Shaping a minibinder for a GST domain

The chemical problem at this site is to cover greasy side chains while satisfying the charges around them. Our target, a GST N-terminal domain-containing protein from Pleomorphomonas, presents phenylalanine, leucine and tyrosine among lysines and glutamates, and we approach it with a helical binder of 88 residues. Structures and outcomes alike are computed, with no experiment behind them.

The target sequence is MSLISENPVLFVKHGCPFCLKVRLYLLEAGLIDTVTLRESRSPEEEDAMKAELSPHLAKVSYPTLRLGDTYMTESDDIIAHFVKEGGPAPAQLPTFQAYVDGPFKQLLALYKENAELKQGA

The starting binder is SSKELRKMMKEVLNAMVESPSAFKKKLKELVKKLKEEVPSEEMKKFFEEKGEDFYDYYKNGDFDKSLDAFEEFDEKFMEFLEELEKNN

The two are predicted to dock like this:
């Protein structure tokens, strides 16, 4: 008889571009079904997720990956975990690269420009 | 010096586009330098806490709140630079 181990749990906030970065990696890598996805879609769900995570994190953030009894934050660290476990290198994933090098980078550039305008205001 | 601090702030803003880890690193370096140069413990705590807010909201994709934290940080940063530039 084999024991079925619990899937890693990925906690995400709806609309978060760093969360989308991890989800897109897992989807294109063929790994999305190896995680249980927990997404905040309402204030009630967000409150419930914060209550679950707050005992384990100094500050609740998204995305967060639960691995058994441990919790990992930072989207790039989460992706690196799956690469280390045998997932494809992100460079091998053209749709992932198109997002990271395209709209994701453009969003961050607009964010920087907004910060610079506030310095000038 | 005022010149060095201005350069470090430009590096922080440039790193925001590069990656979260680069941004965090450059911001921590700026905060460390500010803590060495500001005279009061109150101001050291301010830059540390507001810097953490700036980064934490950024990595969560809450860019409006991140920009608010940055605006508060930058206001005090510029006030301090003006004080440094007074030679008498």
């Amino acid at each position: 008889m084999s024991l079925i181990s619990e899937n890693p749990v990925l906690f995400v906030k709806h609309g978060c571009p760093f969360c989308l970065k991890v989800r897109l990696y897992l989807l294109e890598a063929g790994l999305i079904d190896t995680v249980t996805l927990r997404e905040s879609r309402s204030p009630e769900e967000e409150d419930a997720m914060k209550a679950e995570l707050s005992p384990h994190l100094a500050k609740v953030s998204y995305p967060t990956l639960r691995l058994g009894d441990t919790y990992m934050t930072e989207s790039d660290d989460i992706i690196a975990h799956f690469v280390k476990e045998g997932g494809p290198a992100p460079a091998q994933l053209p749709t992932f690269q198109a997002y990271v090098d395209g709209p994701f980078k453009q969003l961050l550039a607009l964010y920087k420009e907004n910060a610079e305008l506030k310095q000038g205001a | 010096s005022s010149k060095e601090l201005r350069k470090m702030m430009k590096e922080v803003l440039n790193a925001m586009v590069e990656s979260p880890s680069a941004f965090k690193k450059k911001l921590k370096e700026l905060v460390k330098k500010l803590k060495e140069e500001v005279p009061s413990e109150e101001m050291k705590k301010f830059f540390e806490e507001k810097g953490e807010d700036f980064y934490d909201y950024y990595k969560n994709g809450d860019f409006d709140k991140s920009l608010d934290a940055f605006e508060e940080f930058d206001e005090k940063f510029m006030e301090f630079l003006e004080e440094l530039e007074k030679n008498n």

Each variant is built on and compared with the template, our best design so far. Replacements are always in the binder.

With Met9 to Tyr, Asn60 to Asp and Glu71 to Asp, the binder is predicted to associate less readily. No reliable pose emerges. Asn60 had hydrogen-bonded to the backbone of target Tyr62, and aspartate lacks its donor group, but any of the three replacements could be responsible.

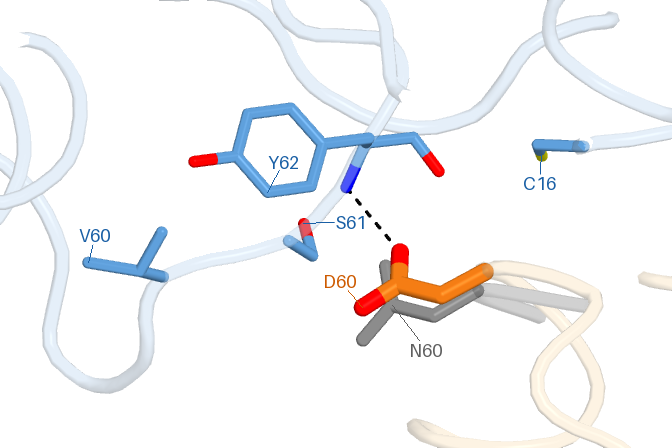
Asn60 to Asp near target Ser61 and Tyr62, with the old side chain gray, the new one orange and target residues blue. Each close-up shows one of several predicted models, with close polar atoms joined by dashes; a bond that most other predictions lack is treated as absent in the text.

Predicted affinity for Asn14 to Asp, Gly51 to Ala and Tyr57 to Gly goes up, and this becomes the template. In helix 1, position 14 trades a hydrogen bond to target Lys112 for a salt bridge, although it now sits near the like charge of target Glu116. Positions 51 and 57 make no lasting contact. The bridge is a plausible explanation, but it is not tested alone.

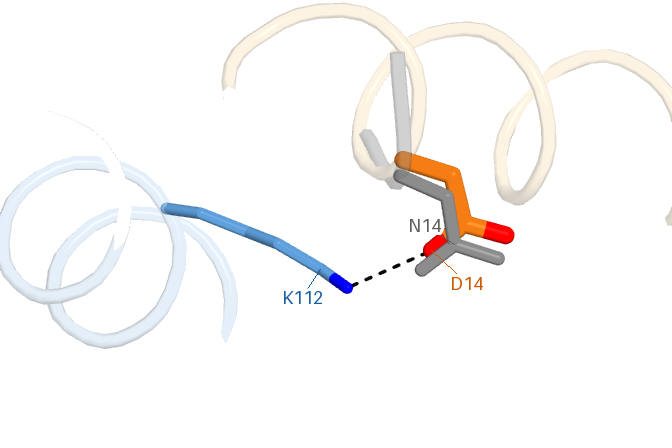
Asn14 to Asp beside target Lys112.

The variant with Glu52 to Asp, Tyr58 to Phe and Asp74 to His is a much weaker predicted binder. Its placement is uncertain. In the template, Glu52 pairs with target Lys59, Tyr58 rests against target Phe18, Leu108 and Tyr111, and Asp74 hydrogen-bonds to target Gln119, so three contact points change at once.

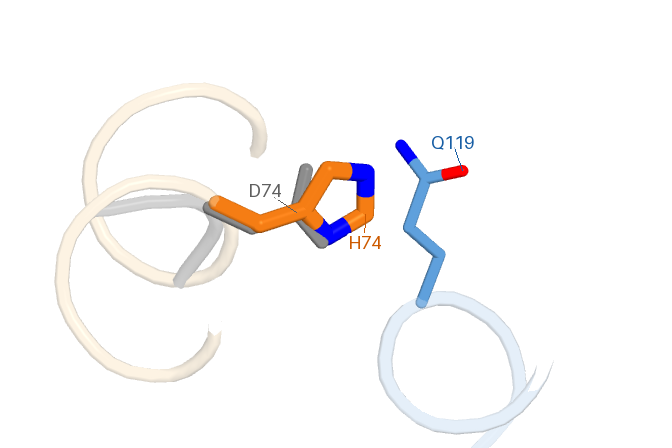
Asp74 to His near target Gln119, overlaid on the template's pose.

With Met9 to Gln, Leu13 to Val and Phe63 to Ile, the modelled complex weakens. Gln9 gains a hydrogen bond to target Gln119, and Val13 settles against target Lys112 and Glu116. Ile63 keeps contact with target Tyr111, adding a backbone hydrogen bond, but no longer reaches target Leu107 as the ring did. Lost hydrophobic coverage may outweigh the new bonds.

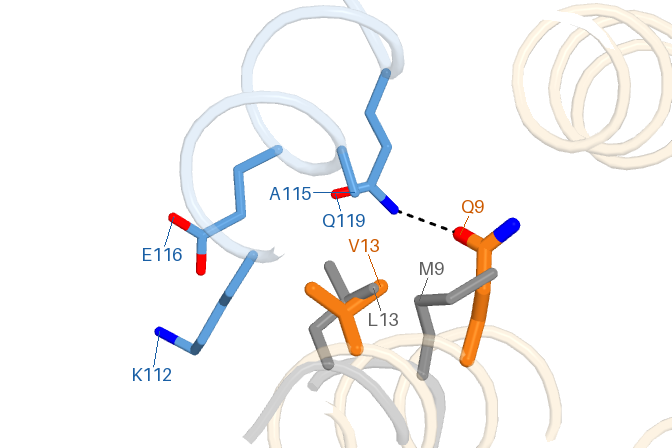
Leu13 to Val and Met9 to Gln near target Lys112, Glu116 and Gln119.

Computed affinity following Met9 to Phe, Ser66 to Met and Phe70 to Tyr turns out far lower. There is no dependable structure to inspect. Methionine cannot reproduce the hydroxyl bond from Ser66 to target Tyr111, and extra bulk may crowd helix 4, where Phe70 had lain against target Ala115 and Gln119.

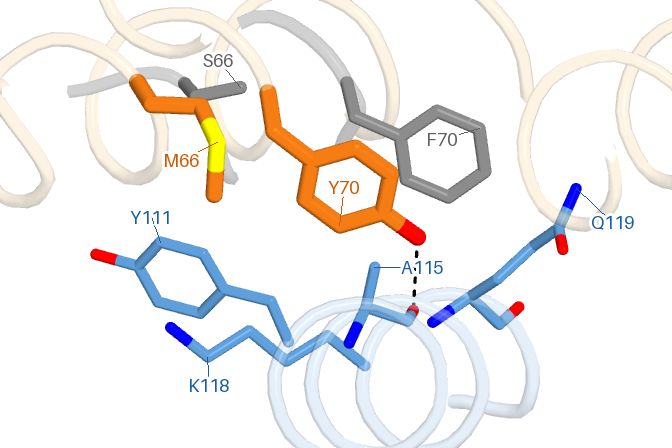
Phe70 to Tyr and Ser66 to Met near target Tyr111, Ala115 and Gln119.

Given Tyr55 to Ser, Asp56 to Trp and Asp74 to His, we expect the binder to associate far less readily. The pose is unresolved. Tryptophan removes the charge that paired Asp56 with target Lys59, while Asp74, the partner of target Gln119, is again replaced. Tyr55 had only grazed target Glu74.

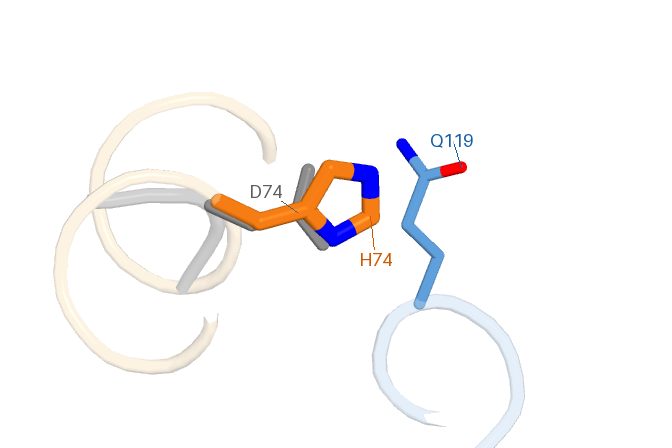
Asp74 to His beside target Gln119, superimposed on the template's pose.

Predicted affinity for Lys59 to Glu stays about the same, and we keep the template. This helix 3 position loses its salt bridge to target Glu74 and its hydrogen bond to target Ser61, and now faces a like charge. The bridge appears dispensable, perhaps because water competes for it, or because a new contact between binder Val17 and target Leu108 compensates.

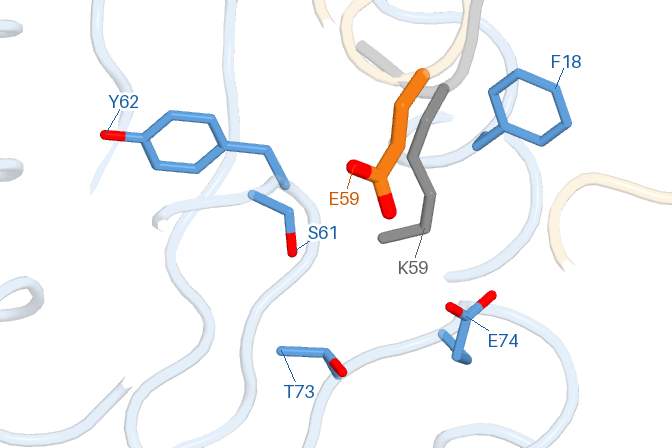
Binder Lys59 to Glu near target Ser61 and Glu74.

The Phe54 to Gln variant is a stronger predicted binder and becomes the template. The phenyl ring in helix 3 only brushed target Tyr111, whereas the amide hydrogen-bonds to it. Helix 1 also gains contacts, Met16 with target Ala115 and Val17 with target Lys105. This replacement stands alone, and it suggests that a polar partner suits this side of the tyrosine.

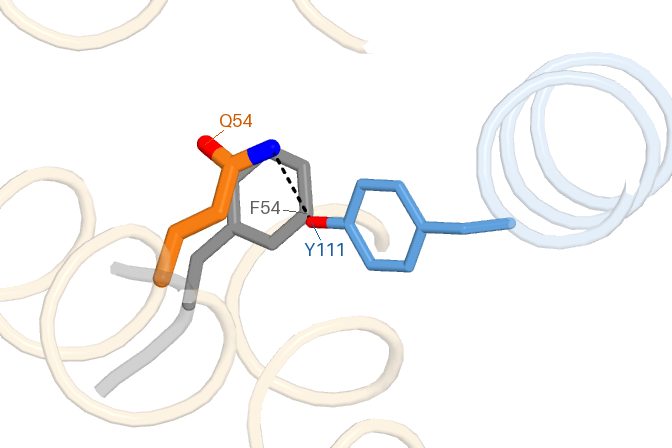
Phe54 to Gln beside target Tyr111.

With Val17 to Glu, Gln54 to Phe and Leu67 to Trp, the modelled complex weakens sharply. Glu17 forms a salt bridge with target Lys112 but gives up valine's contacts with target Lys105. Phe54 forfeits the bond to target Tyr111, and Trp67 touches the same residues that leucine did. Undoing the glutamine probably accounts for part of the loss.

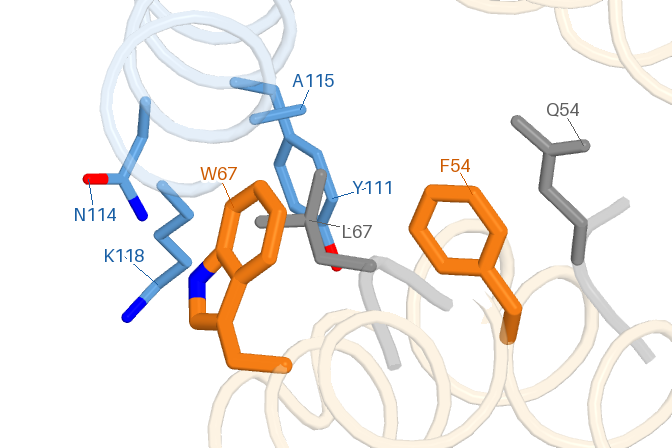
Leu67 to Trp and Gln54 to Phe near target Tyr111, Asn114, Ala115 and Lys118.

Expected affinity following Leu13 to Ala, Lys59 to Glu and Asp74 to Tyr turns out much lower. The binder finds no convincing placement. Glu59 alone was tolerated in an earlier template, so suspicion falls on shrinking Leu13, which lightly touched the target helix around Lys112, or on putting a ring where Asp74 met target Gln119.

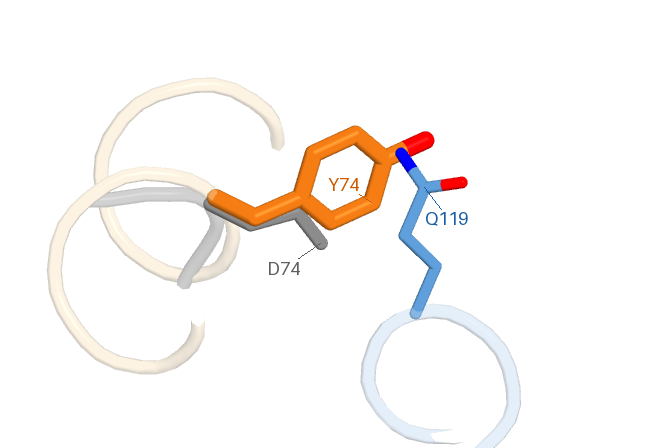
Asp74 to Tyr near target Gln119, overlaid on the template's pose.

Carrying Tyr55 to Arg, Leu67 to Ile and Glu71 to Phe, the binder is predicted to associate far less readily. We cannot trust its pose. In this template, Tyr55 hydrogen-bonds to target Glu74, Leu67 nestles among target Tyr111, Asn114, Ala115 and Lys118, and Glu71 pairs with that lysine. Phenylalanine cannot supply the charge, and isoleucine's branching may fit poorly.

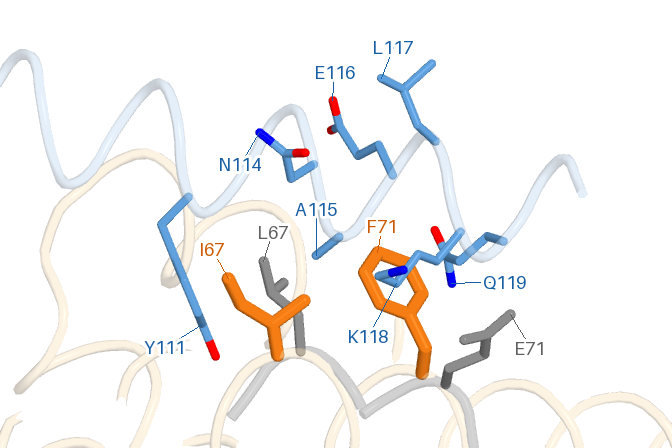
Leu67 to Ile and Glu71 to Phe near target Tyr111, Ala115 and Lys118, placed on the template's pose.

Predicted affinity for Glu37 to Ala goes down. Neither side chain at this helix 2 position holds a contact with the target, and binder Glu52 even gains a salt bridge to target Lys59. The contacts do not explain the result.

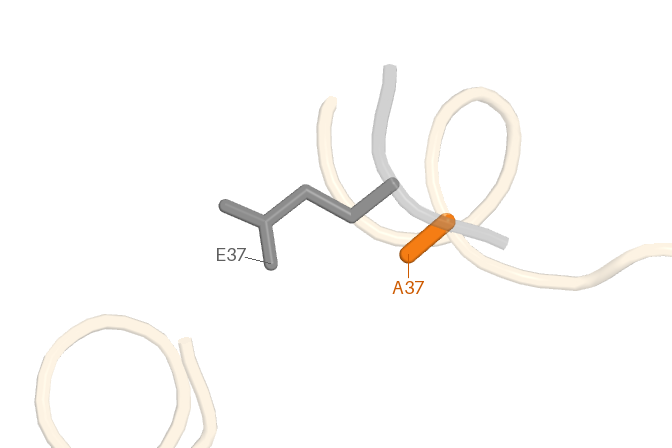
Glu37 to Ala, with no target residue close enough to draw.

The variant with Tyr58 to His, Asn60 to Thr and Glu71 to Lys is a far weaker binder in the model. The pose shifts. His58 retains target Tyr111 but loses target Phe18 and Leu108, Thr60 drops the bond to the backbone of target Tyr62, and Lys71 cannot form a salt bridge with target Lys118. Each loss could contribute.

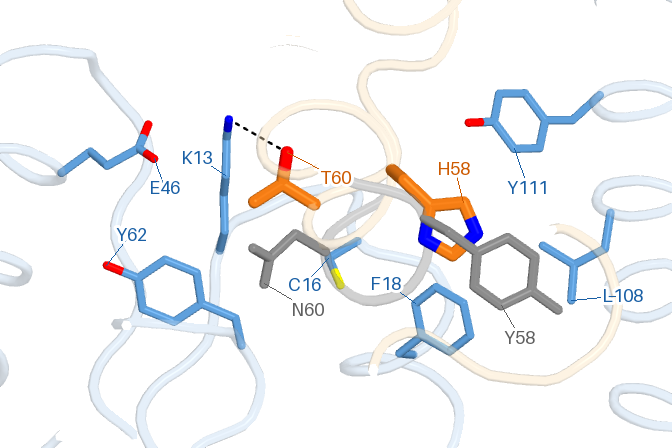
Asn60 to Thr and Tyr58 to His near target Phe18, Tyr62, Leu108 and Tyr111.

With Glu52 to Asp, Lys59 to Arg and Lys65 to Glu, the modelled complex strengthens, giving us a new template. Arg59 keeps the salt bridge to target Glu74 and adds a hydrogen bond to target Ser61, while positions 52 and 65 make no persistent contact. The broad guanidinium group may serve both partners well. Yet glutamate was tolerated here, and three replacements arrive together, so arginine cannot take sole credit.

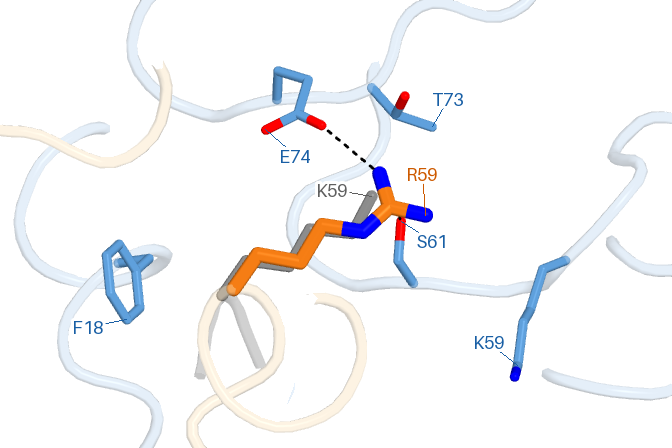
Binder Lys59 to Arg near target Ser61 and Glu74.

Computed affinity following Ser19 to Asp turns out lower. This loop position has no stable target contact before or after. Binder Leu13 loses its packing against target Lys112, hinting at an indirect effect, but the cause is unclear.

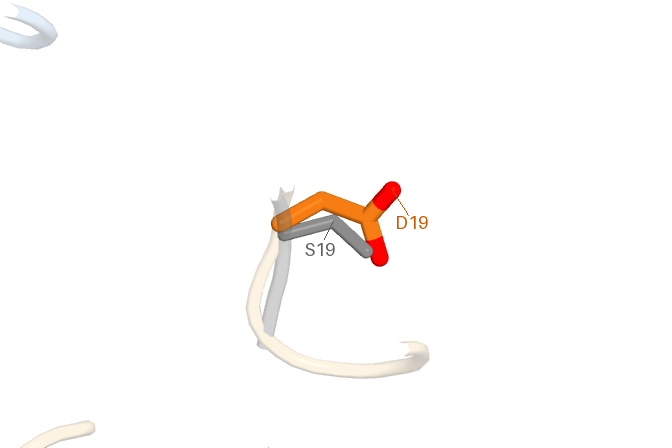
Ser19 to Asp, with no target residue within drawing range.

With Gln54 to Phe, Tyr55 to Arg and Glu71 to Gln, we predict that the binder associates much less readily. No credible pose remains. The replacements alter the polar partners of target Tyr111, Glu74 and Lys118 together, and only the preference for glutamine at 54 has independent support.

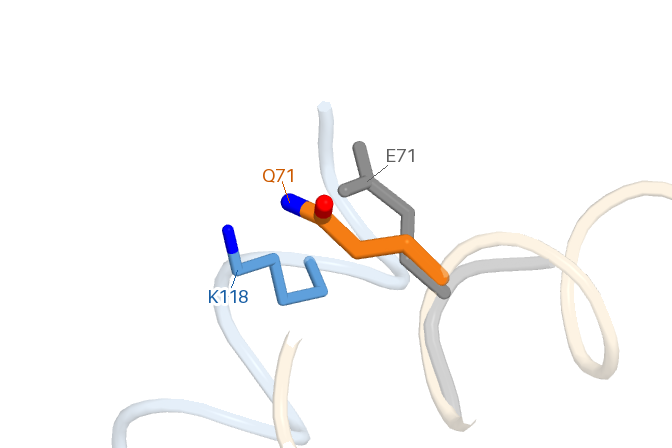
Glu71 to Gln near target Lys118, superimposed on the template's pose.

Our best design therefore carries Asn14 to Asp, Gly51 to Ala, Glu52 to Asp, Phe54 to Gln, Tyr57 to Gly, Lys59 to Arg and Lys65 to Glu. It is predicted to bind far better than the start, with a confidently modelled interface.

Its sequence is SSKELRKMMKEVLDAMVESPSAFKKKLKELVKKLKEEVPSEEMKKFFEEKADDQYDGYRNGDFDESLDAFEEFDEKFMEFLEELEKNN

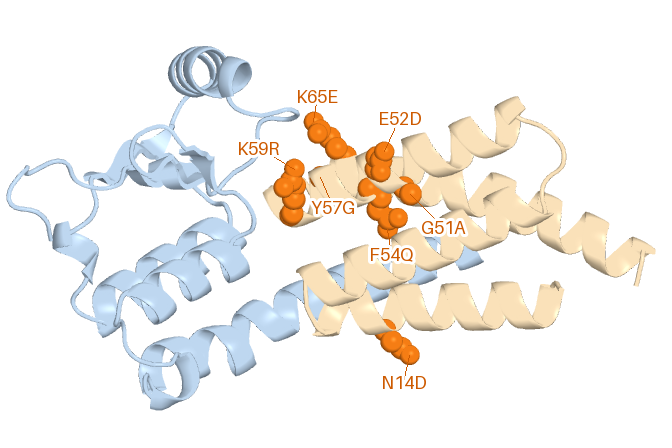
The whole final complex, with the target pale blue, the binder pale orange and side chains that differ from the start as orange spheres.

What does this target want? The predictions favor a hydrophobic center, with aromatic binder residues Tyr58 and Phe63 covering target Phe18, Leu107, Leu108 and Tyr111, flanked by Met16, Val17, Leu67 and Phe70. They favor hydrogen-bonding partners for target Tyr111, most clearly Gln54, alongside Ser66. Around the rim, the best model places acidic Asp14, Asp56, Asp62 and Glu71 against target lysines, Tyr55 and Arg59 against target Glu74, Asn60 against the target backbone, and Asp74 against target Gln119.

The predictions discourage phenylalanine at binder position 54, smaller side chains at 58 and 63, rings at 74, and replacing Glu71, although only the first is isolated by a single replacement. They also favor keeping Ser19 and Glu37, which shows that a position without target contacts is not necessarily free to change.